A tryptophan near the C-terminus of the target, a phage gp6-like head-tail connector protein, marked the site for this nanobody. It lay in a loop that followed a short helical stretch and ended in a phenylalanine. All structures and all effects on binding described here came from computation, not from experiment.

Target sequence: MTILSVIDLKEHLNITEGTDDTLIASKIGAAEAWIAQFIGVALDDAETFPDGTPEPIKEAIRQLVAHLYENREATLVGISITDVSPGLFDLMAPYRVWEF

Starting nanobody: QVQLVESGGGLVQAGGSLRLSCAASGRTDRIGPMGWFRQAQGKEREFVATIAWKISRRYYTNSVKGRFTISRDDATNTVYLQMNSLKPEDTAIYYCAAADYRSPRRVDKEEDYNYWGQGTQVTVSS

The two are predicted to dock like this:
């Protein structure tokens, strides 16, 4: 299910203790689901991403999780991409699926 | 901006093959879909095939599936259309087209493509 682990996010967040591990895991799940919806496919979809999840998508996950963790009252409903980080849109947008 | 240059058109007998090329130059880092439209005499321009730059997705109109293959070469910023089993109804001017990845994501809508080549004639004789 998850592309990134709690360990990956703790390294990104510079966290060394385990107090928030369950919270971080929850934020990873939410962030990855939101990004998958934005892109239009699962982040590990083998047809779209035959070489695995792109590194820019992984960075987008890290940035969104960091935002949700630092702003624990924040919600993904109506989220402003620019409030999360500069360039979050440009990390994700090149990987969006096109359609007819 | 982005410049697109087509090549590879010509005259071929029915059942034959041609390979079209489209080289992109300029701000190619912003290209999302890049591919081909065609316009037969007296008809509106129609979608043929497109390929995405960043993901492994290819799109074809139904009438060319199984006969045409779109591909790309990252080293040369070039998209190719291999056209096999050609029919007289494939006769048209073939235009290379590309869109910015920020554009609407409809691959078959010509109004969503920002950059266009000059076109190359493909004629399939019976």
């Amino acid at each position: 299910m998850t592309i990134l682990s709690v360990i990956d996010l703790k390294e990104h967040l510079n966290i060394t203790e385990g107090t928030d591990d369950t919270l971080i895991a929850s934020k990873i799940g939410a962030a990855e689901a939101w990004i998958a919806q934005f892109i239009g496919v699962a982040l590990d979809d083998a047809e779209t991403f035959p070489d695995g999840t792109p590194e820019p998508i992984k960075e987008a996950i890290r940035q969104l999780v960091a935002h949700l963790y630092e702003n624990r009252e924040a919600t993904l409903v109506g989220i402003s991409i620019t409030d999360v980080s500069p360039g979050l849109f440009d990390l994700m947008a090149p990987y969006r699926v096109w359609e007819f | 901006q982005v410049q697109l240059v087509e090549s590879g058109g010509g005259l071929v007998q029915a059942g034959g093959s041609l390979r079209l090329s489209c080289a992109a130059s300029g701000r190619t880092d912003r290209i999302g879909p890049m591919g081909w439209f065609r316009q037969a005499q007296g008809k509106e321009r129609e979608f043929v095939a497109t390929i995405a730059w960043k993901i492994s997705r290819r799109y074809y109109t139904n009438s060319v599936k199984g006969r045409f293959t779109i591909s790309r070469d990252d080293a040369t910023n070039t998209v190719y259309l291999q056209m096999n089993s050609l029919k007289p109804e494939d006769t048209a001017i073939y235009y290379c087209a590309a869109a910015d990845y920020r554009s609407p994501r409809r691959v078959d809508k010509e109004e969503d493509y920002n950059y266009w080549g000059q076109g190359t004639q493909v004629t399939v004789s019976s």

Numbering runs sequentially along each chain, not by an antibody scheme. At the start, nanobody CDR2 lay against target Thr48 and Pro94 to Phe100, while CDR3 reached from target Phe89 along the loop past Trp98. Every substitution was in the nanobody, and each round was compared with the reference, the best design up to that point.

## Round 1

Lys54Ile + Tyr101Asn left predicted binding essentially unchanged. In CDR2, Ile54 packed against target Pro94 and Tyr95 as the lysine had. In CDR3, Asn101 gave up the tyrosine's hydrogen bond to target Asp90 and its contact with Pro94, but its backbone bonded to Arg96, perhaps in compensation. The starting design remained the reference.

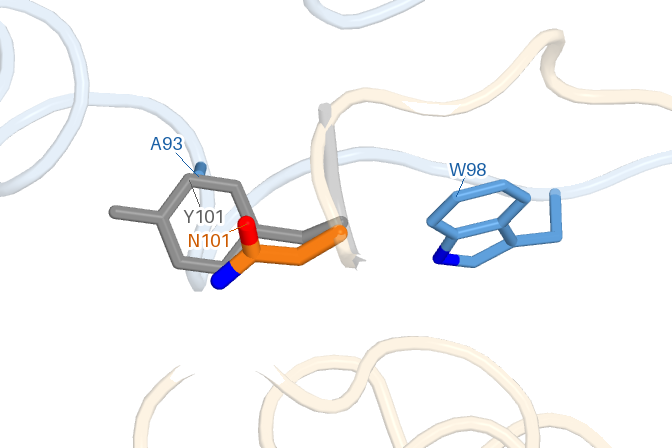
Tyr101Asn near target Ala93 and Trp98, with the old binder laid onto the new pose (old side chain gray, new orange, target blue). Each close-up shows one of several predicted models, with close polar atoms joined by dashes; the text goes by what most predictions agree on, which may be fewer bonds.

## Round 2

Tyr59Val + Asp108Tyr was predicted to weaken binding greatly. In the reference, CDR2's Tyr59 hydrogen-bonded to the backbone of target Trp98 and packed against Trp98 and Phe100, while CDR3's Asp108 touched Phe100. Valine could not supply that side-chain bond, but the variant had no reliable pose in which to check the cause.

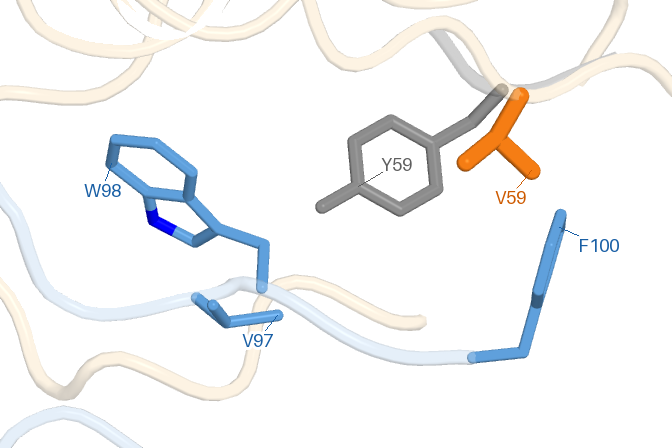
Tyr59Val beside target Val97, Trp98 and Phe100, with the variant laid onto the earlier pose.

## Round 3

Tyr59Phe + Asp108Glu came out behind in the prediction, again without a trustworthy pose. These milder changes kept the ring at 59 and the charge at 108. The missing hydroxyl, which had bonded to target Trp98, may have mattered, though the longer glutamate could also have been responsible.

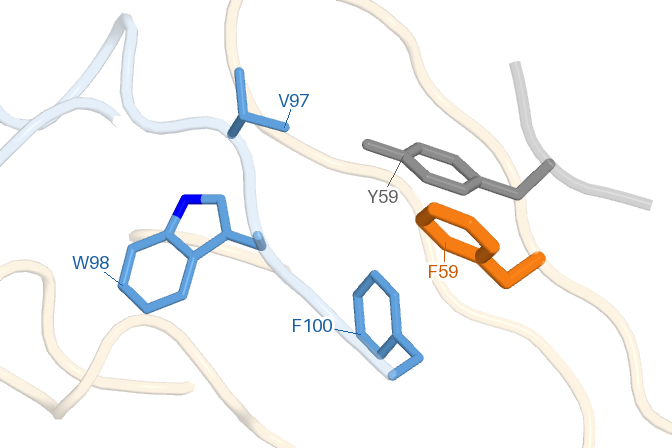
Tyr59Phe beside target Val97, Trp98 and Phe100.

## Round 4

Tyr101Phe + Arg105Lys made no appreciable difference to predicted binding. Phe101 still packed on target Ala93 and Pro94 but could not bond to Asp90. CDR3's Lys105 kept contact with target Trp98 and backbone pairing with Glu99, losing both the bond to Val97's backbone and the close approach to positively charged Arg96. Reduced repulsion may have offset the lost bonds. The reference stayed.

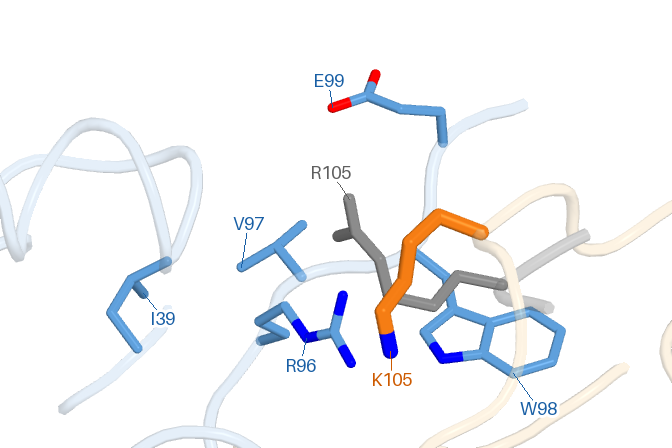
Arg105Lys near target Arg96, Val97, Trp98 and Glu99.

## Round 5

Tyr101Leu + Asp108Gly was computed to be unfavorable. Leu101 preserved packing against target Ala93 and Pro94 without the Asp90 hydrogen bond, and Gly108 only grazed Phe100. Since earlier variants had lost that bond at no net cost, the change at 108 was a plausible contributor.

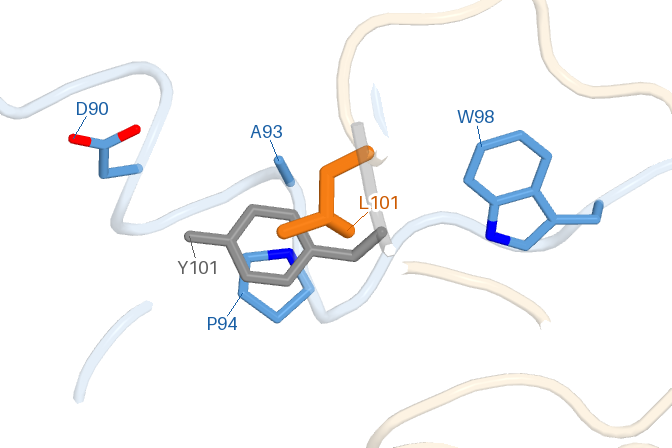
Tyr101Leu near target Asp90, Ala93 and Pro94.

## Round 6

Tyr101Phe + Arg106Lys reduced predicted binding. Phe101 exchanged its contacts with target Asp90 and Pro94 for one with Phe89, while CDR3's Lys106 packed against Glu99, which the arginine had only brushed. Despite gains elsewhere, CDR2 lost contacts with target Thr48, Val97 and Trp98, suggesting a less favorable seating.

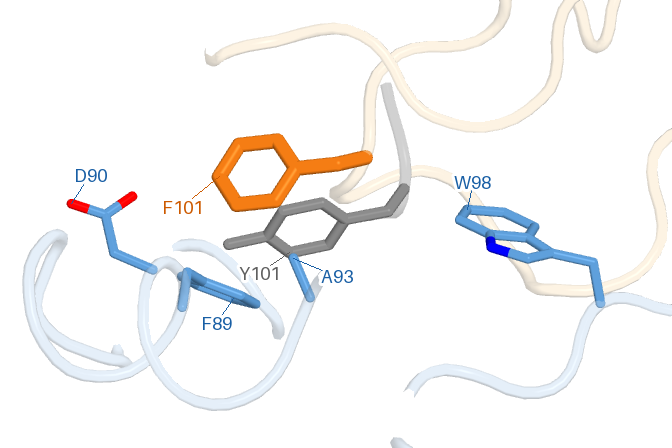
Tyr101Phe near target Phe89, Asp90 and Ala93, with the old binder laid onto the new pose.

## Round 7

Pro33Ala + Lys54Met was predicted to strengthen binding greatly and became the reference. CDR1's Ala33 still touched target Trp98, and Met54 still packed on Pro94 and Tyr95, so the contacts did not explain the gain. An uncharged methionine may have suited those rings, or alanine may have eased the fit around Trp98, but neither was tested alone.

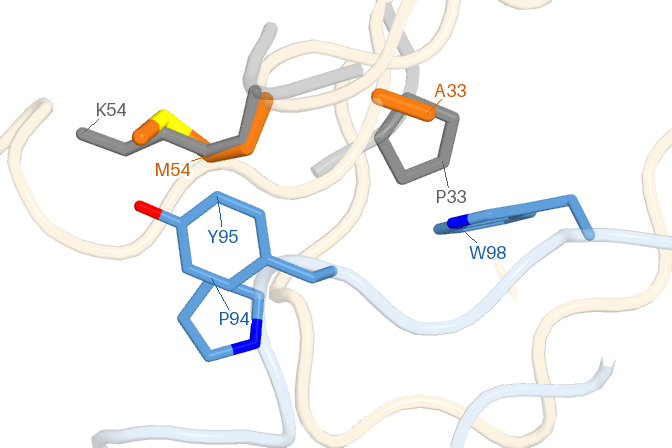
Lys54Met and Pro33Ala against target Pro94, Tyr95 and Trp98.

## Round 8

Met34Val + Ser56Lys came out ahead in the prediction and was carried forward. CDR1 position 34 had no steady target contact before or after. CDR2's Lys56 lost the serine's backbone hydrogen bond to target Thr48 and only skimmed Thr48 and Pro50. Nanobody Tyr101 gained packing on target Phe89, so the benefit may have been indirect.

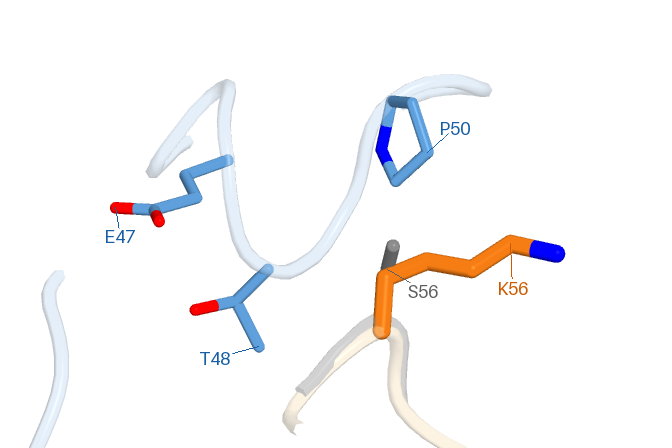
Ser56Lys near target Glu47, Thr48 and Pro50.

## Round 9

Ser103Met + Val107Tyr, both in CDR3, was expected to hurt binding badly. Met103 lost the serine's faint contact with target Trp98. Tyr107 kept the valine's packing on target Trp98, Glu99 and Phe100 and its backbone bond to Glu99. However, nanobody Phe47 and Tyr59 both lost Phe100, suggesting that the larger ring crowded them away.

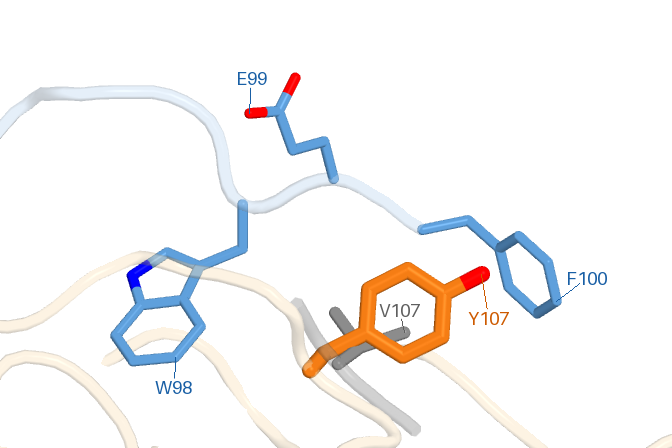
Val107Tyr against target Trp98, Glu99 and Phe100.

## Round 10

Val34Met + Arg102Leu + Arg106Lys + Asp108Pro was computed to be strongly unfavorable, and no dependable pose emerged. CDR3's Arg102 had packed on target Phe89 and formed a salt bridge with Asp90, which leucine could not make. Proline at 108 may also have constrained the loop beside target Phe100, but the causes could not be separated.

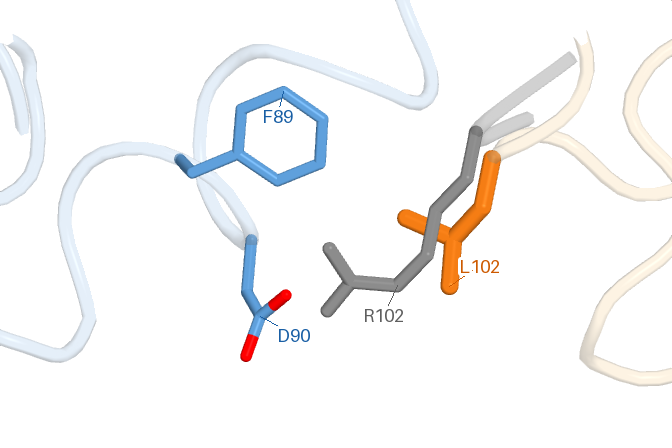
Arg102Leu near target Phe89 and Asp90.

## Round 11

With Ala52Pro + Tyr101Ser + Ser103Asp + Arg105Gly, predicted binding was sharply reduced. Ser101 hardly reached target Ala93 and Pro94, and lost Phe89 and Asp90. Gly105 kept only the backbone bond to target Glu99, while Pro52 and Asp103 lost light contacts with Trp98. Removing two large side chains probably cost more than new contacts, including a salt bridge from nanobody Arg57 to target Asp45, returned.

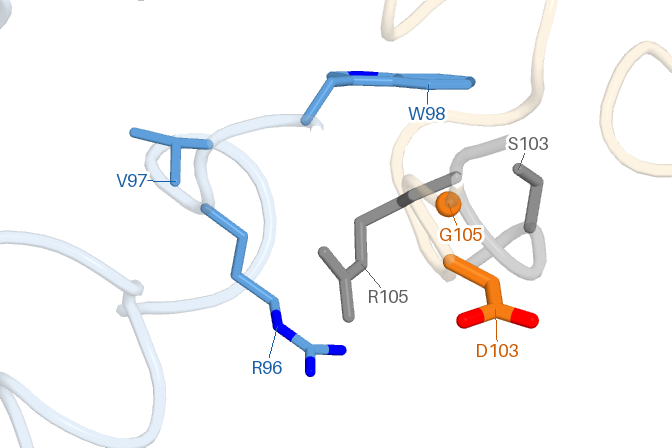
Arg105Gly and Ser103Asp near target Arg96, Val97 and Trp98.

## Round 12

Thr28Ile + Arg106Lys + Lys109Arg + Asp112Tyr improved predicted binding and became the reference. Where Arg106 had been marginal, Lys106 packed on target Glu99 and Phe100, formed a salt bridge with Glu99 and hydrogen-bonded to Phe100's backbone. The other three positions made no steady target contact. Lysine was thus the likeliest contributor, although it had also appeared in the unfavorable rounds 6 and 10, so any benefit seemed to depend on context.

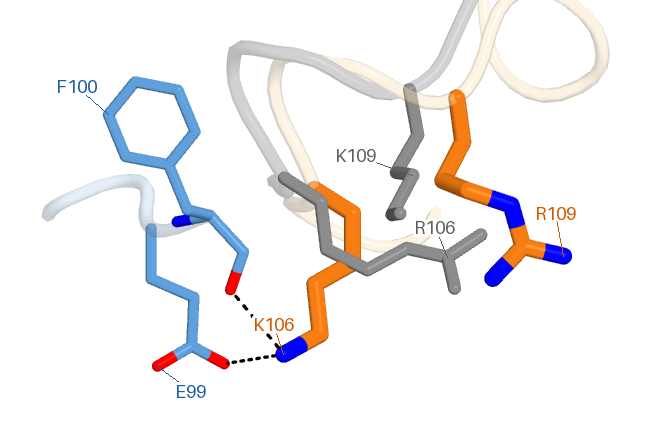
Arg106Lys and Lys109Arg, shown with target Glu99 and Phe100.

## Round 13

Ile55Ser + Ala99Ser + Tyr101Arg + Arg105Lys fell far behind in the prediction and could not be docked with confidence. CDR2's Ile55 had packed on target Thr48, Tyr95 and Val97, CDR3's Ala99 on Trp98, and Tyr101 along the helix. Polar or charged replacements probably suited these largely nonpolar surfaces poorly. Lys105 had been tolerated in round 4.

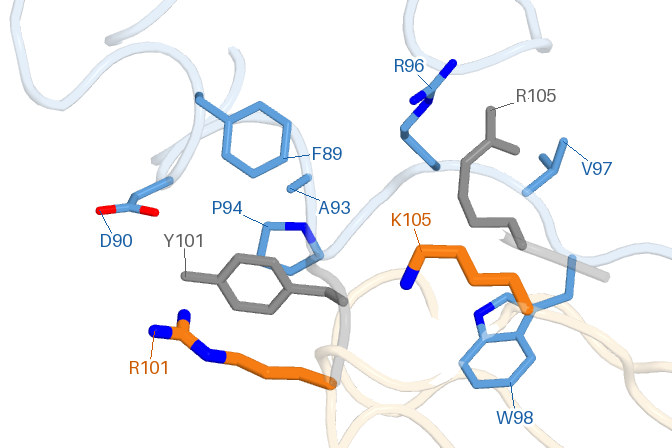
Arg105Lys and Tyr101Arg along the target from Phe89 to Trp98.

## Round 14

Asp29Ser + Ala33Leu + Met54Pro + Pro104Ser was predicted to weaken binding severely, leaving no credible pose. Leucine may have been too bulky against target Trp98, and proline may have distorted CDR2 where Met54 had met Pro94 and Tyr95. Nanobody Asp29 and Pro104 had made little or no contact, but could have shaped their loops.

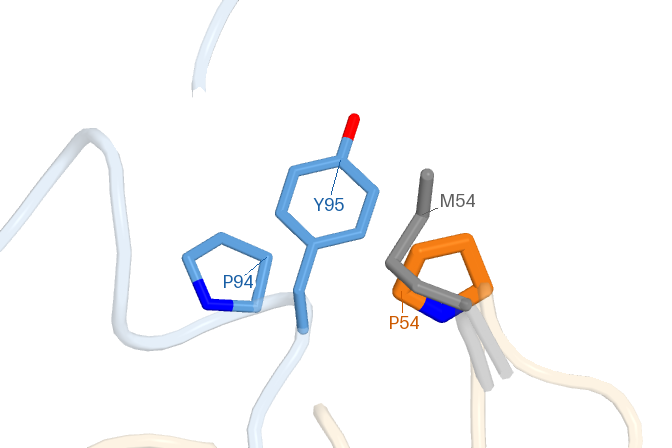
Met54Pro beside target Pro94 and Tyr95.

## Round 15

Ala33Gly + Arg102Lys was expected to hurt binding. Gly33 scarcely touched target Trp98. Lys102 still packed on target Phe89 but lost the Asp90 salt bridge despite keeping its charge, which suggested that arginine's reach mattered. Nanobody Tyr101 also slipped off target Phe89 and Ala93.

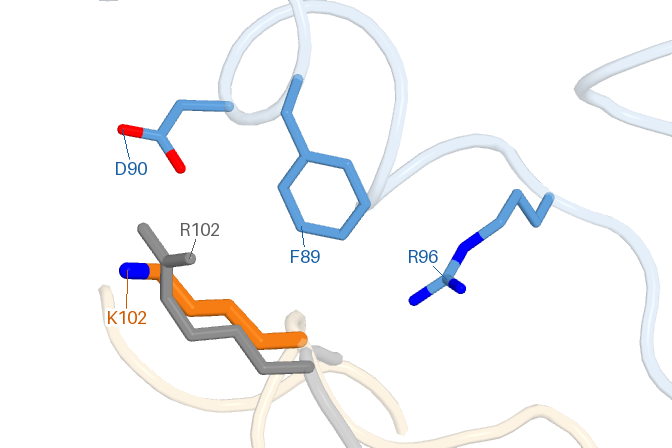
Arg102Lys near target Phe89, Asp90 and Arg96.

## Round 16

Met54Ala + Asp108Pro came out far behind in the prediction. Ala54 still touched target Pro94 and Tyr95, and Pro108 added Trp98 to its Phe100 contact. However, nanobody Arg105 and Lys106 lost their hydrogen bonds to the backbones of target Val97 and Phe100, consistent with proline reshaping CDR3. Alanine's smaller surface may have contributed too.

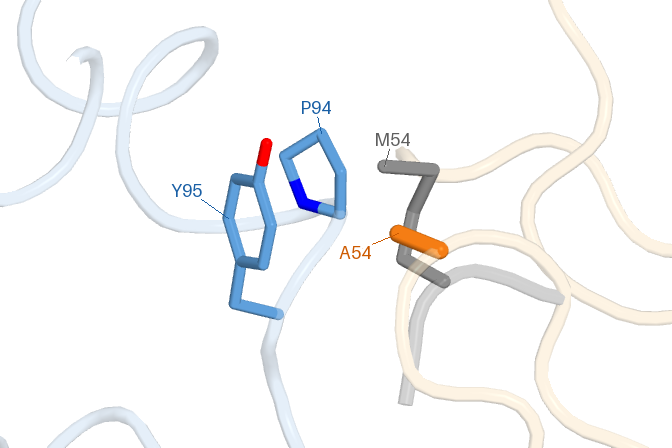
Met54Ala beside target Pro94 and Tyr95.

## Round 17

Ala99Met + Lys106Met was computed to be highly unfavorable. Lacking a charged amine, Met106 lost the salt bridge to target Glu99 and the bond to Phe100's backbone. Met99 still packed on target Trp98, but nanobody Ala33 no longer did, hinting at crowding around the tryptophan.

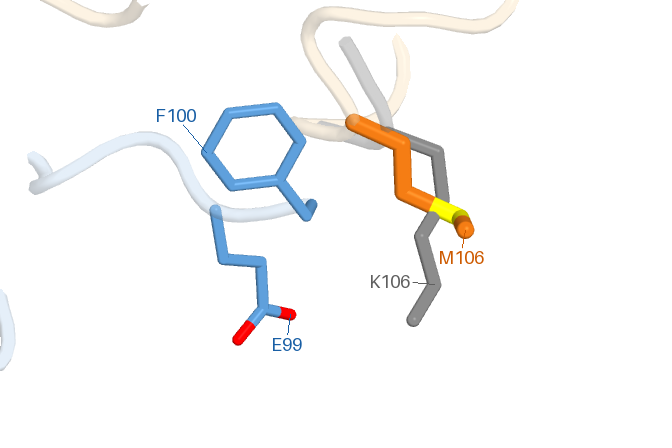
Lys106Met near target Glu99 and Phe100.

## Round 18

Ile55Leu + Arg105Tyr greatly reduced predicted binding. Leu55 kept the isoleucine's contacts and added target Phe49. Tyr105 removed the like-charge pairing with target Arg96, kept its packing, and bonded to the backbone of Ala93 instead of Val97. These contacts did not account for so large a loss.

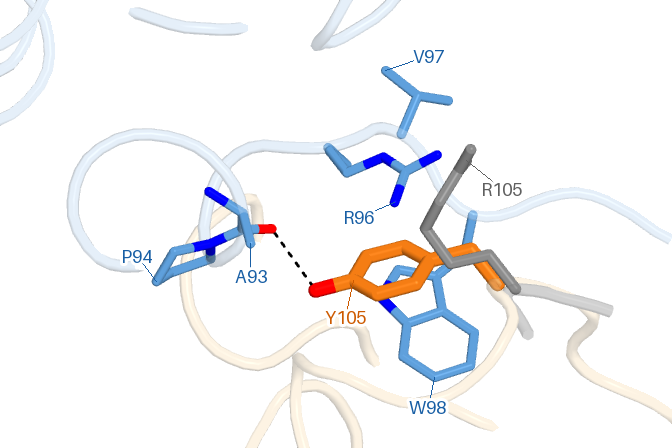
Arg105Tyr near target Ala93, Arg96, Val97 and Trp98.

## What the predictions favored

The round 12 design was the best overall, with a confidently modelled interface and predicted binding far better than the start. It carried Thr28Ile + Pro33Ala + Met34Val + Lys54Met + Ser56Lys + Arg106Lys + Lys109Arg + Asp112Tyr.

Final nanobody: QVQLVESGGGLVQAGGSLRLSCAASGRIDRIGAVGWFRQAQGKEREFVATIAWMIKRRYYTNSVKGRFTISRDDATNTVYLQMNSLKPEDTAIYYCAAADYRSPRKVDREEYYNYWGQGTQVTVSS

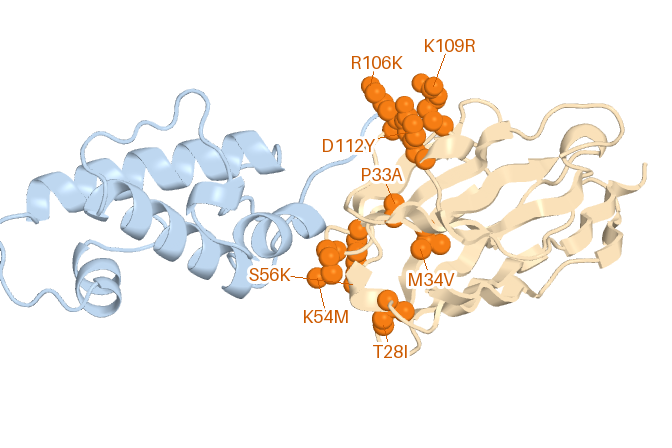
The final complex, with the target pale blue, the binder pale orange and side chains that differ from the start as orange spheres.

Because substitutions always came in groups, these preferences remained inferences. Around target Trp98 and Phe100, the predictions favored compact nanobody side chains (Ala33, Ala99 and Val107), together with framework Phe47 and the ring and hydroxyl of Tyr59. Nonpolar Met54 and Ile55 covered the patch formed by target Pro94, Tyr95 and Val97.

The target's acidic residues were best met by nanobody Arg102 at Asp90 and Lys106 at Glu99, with the backbones at 105 and 107 also bonding to Glu99. Nanobody Tyr101 covered the helix, although its hydroxyl appeared dispensable in some combinations, and Arg105 was tolerated despite the nearby positive charge of target Arg96.

The predictions argued against variants that added bulk at nanobody positions 33, 99 or 107, put proline at 54, stripped 101 and 105 down to small residues, or broke either salt bridge. Every variant that replaced Tyr59 or Asp108 also came out behind.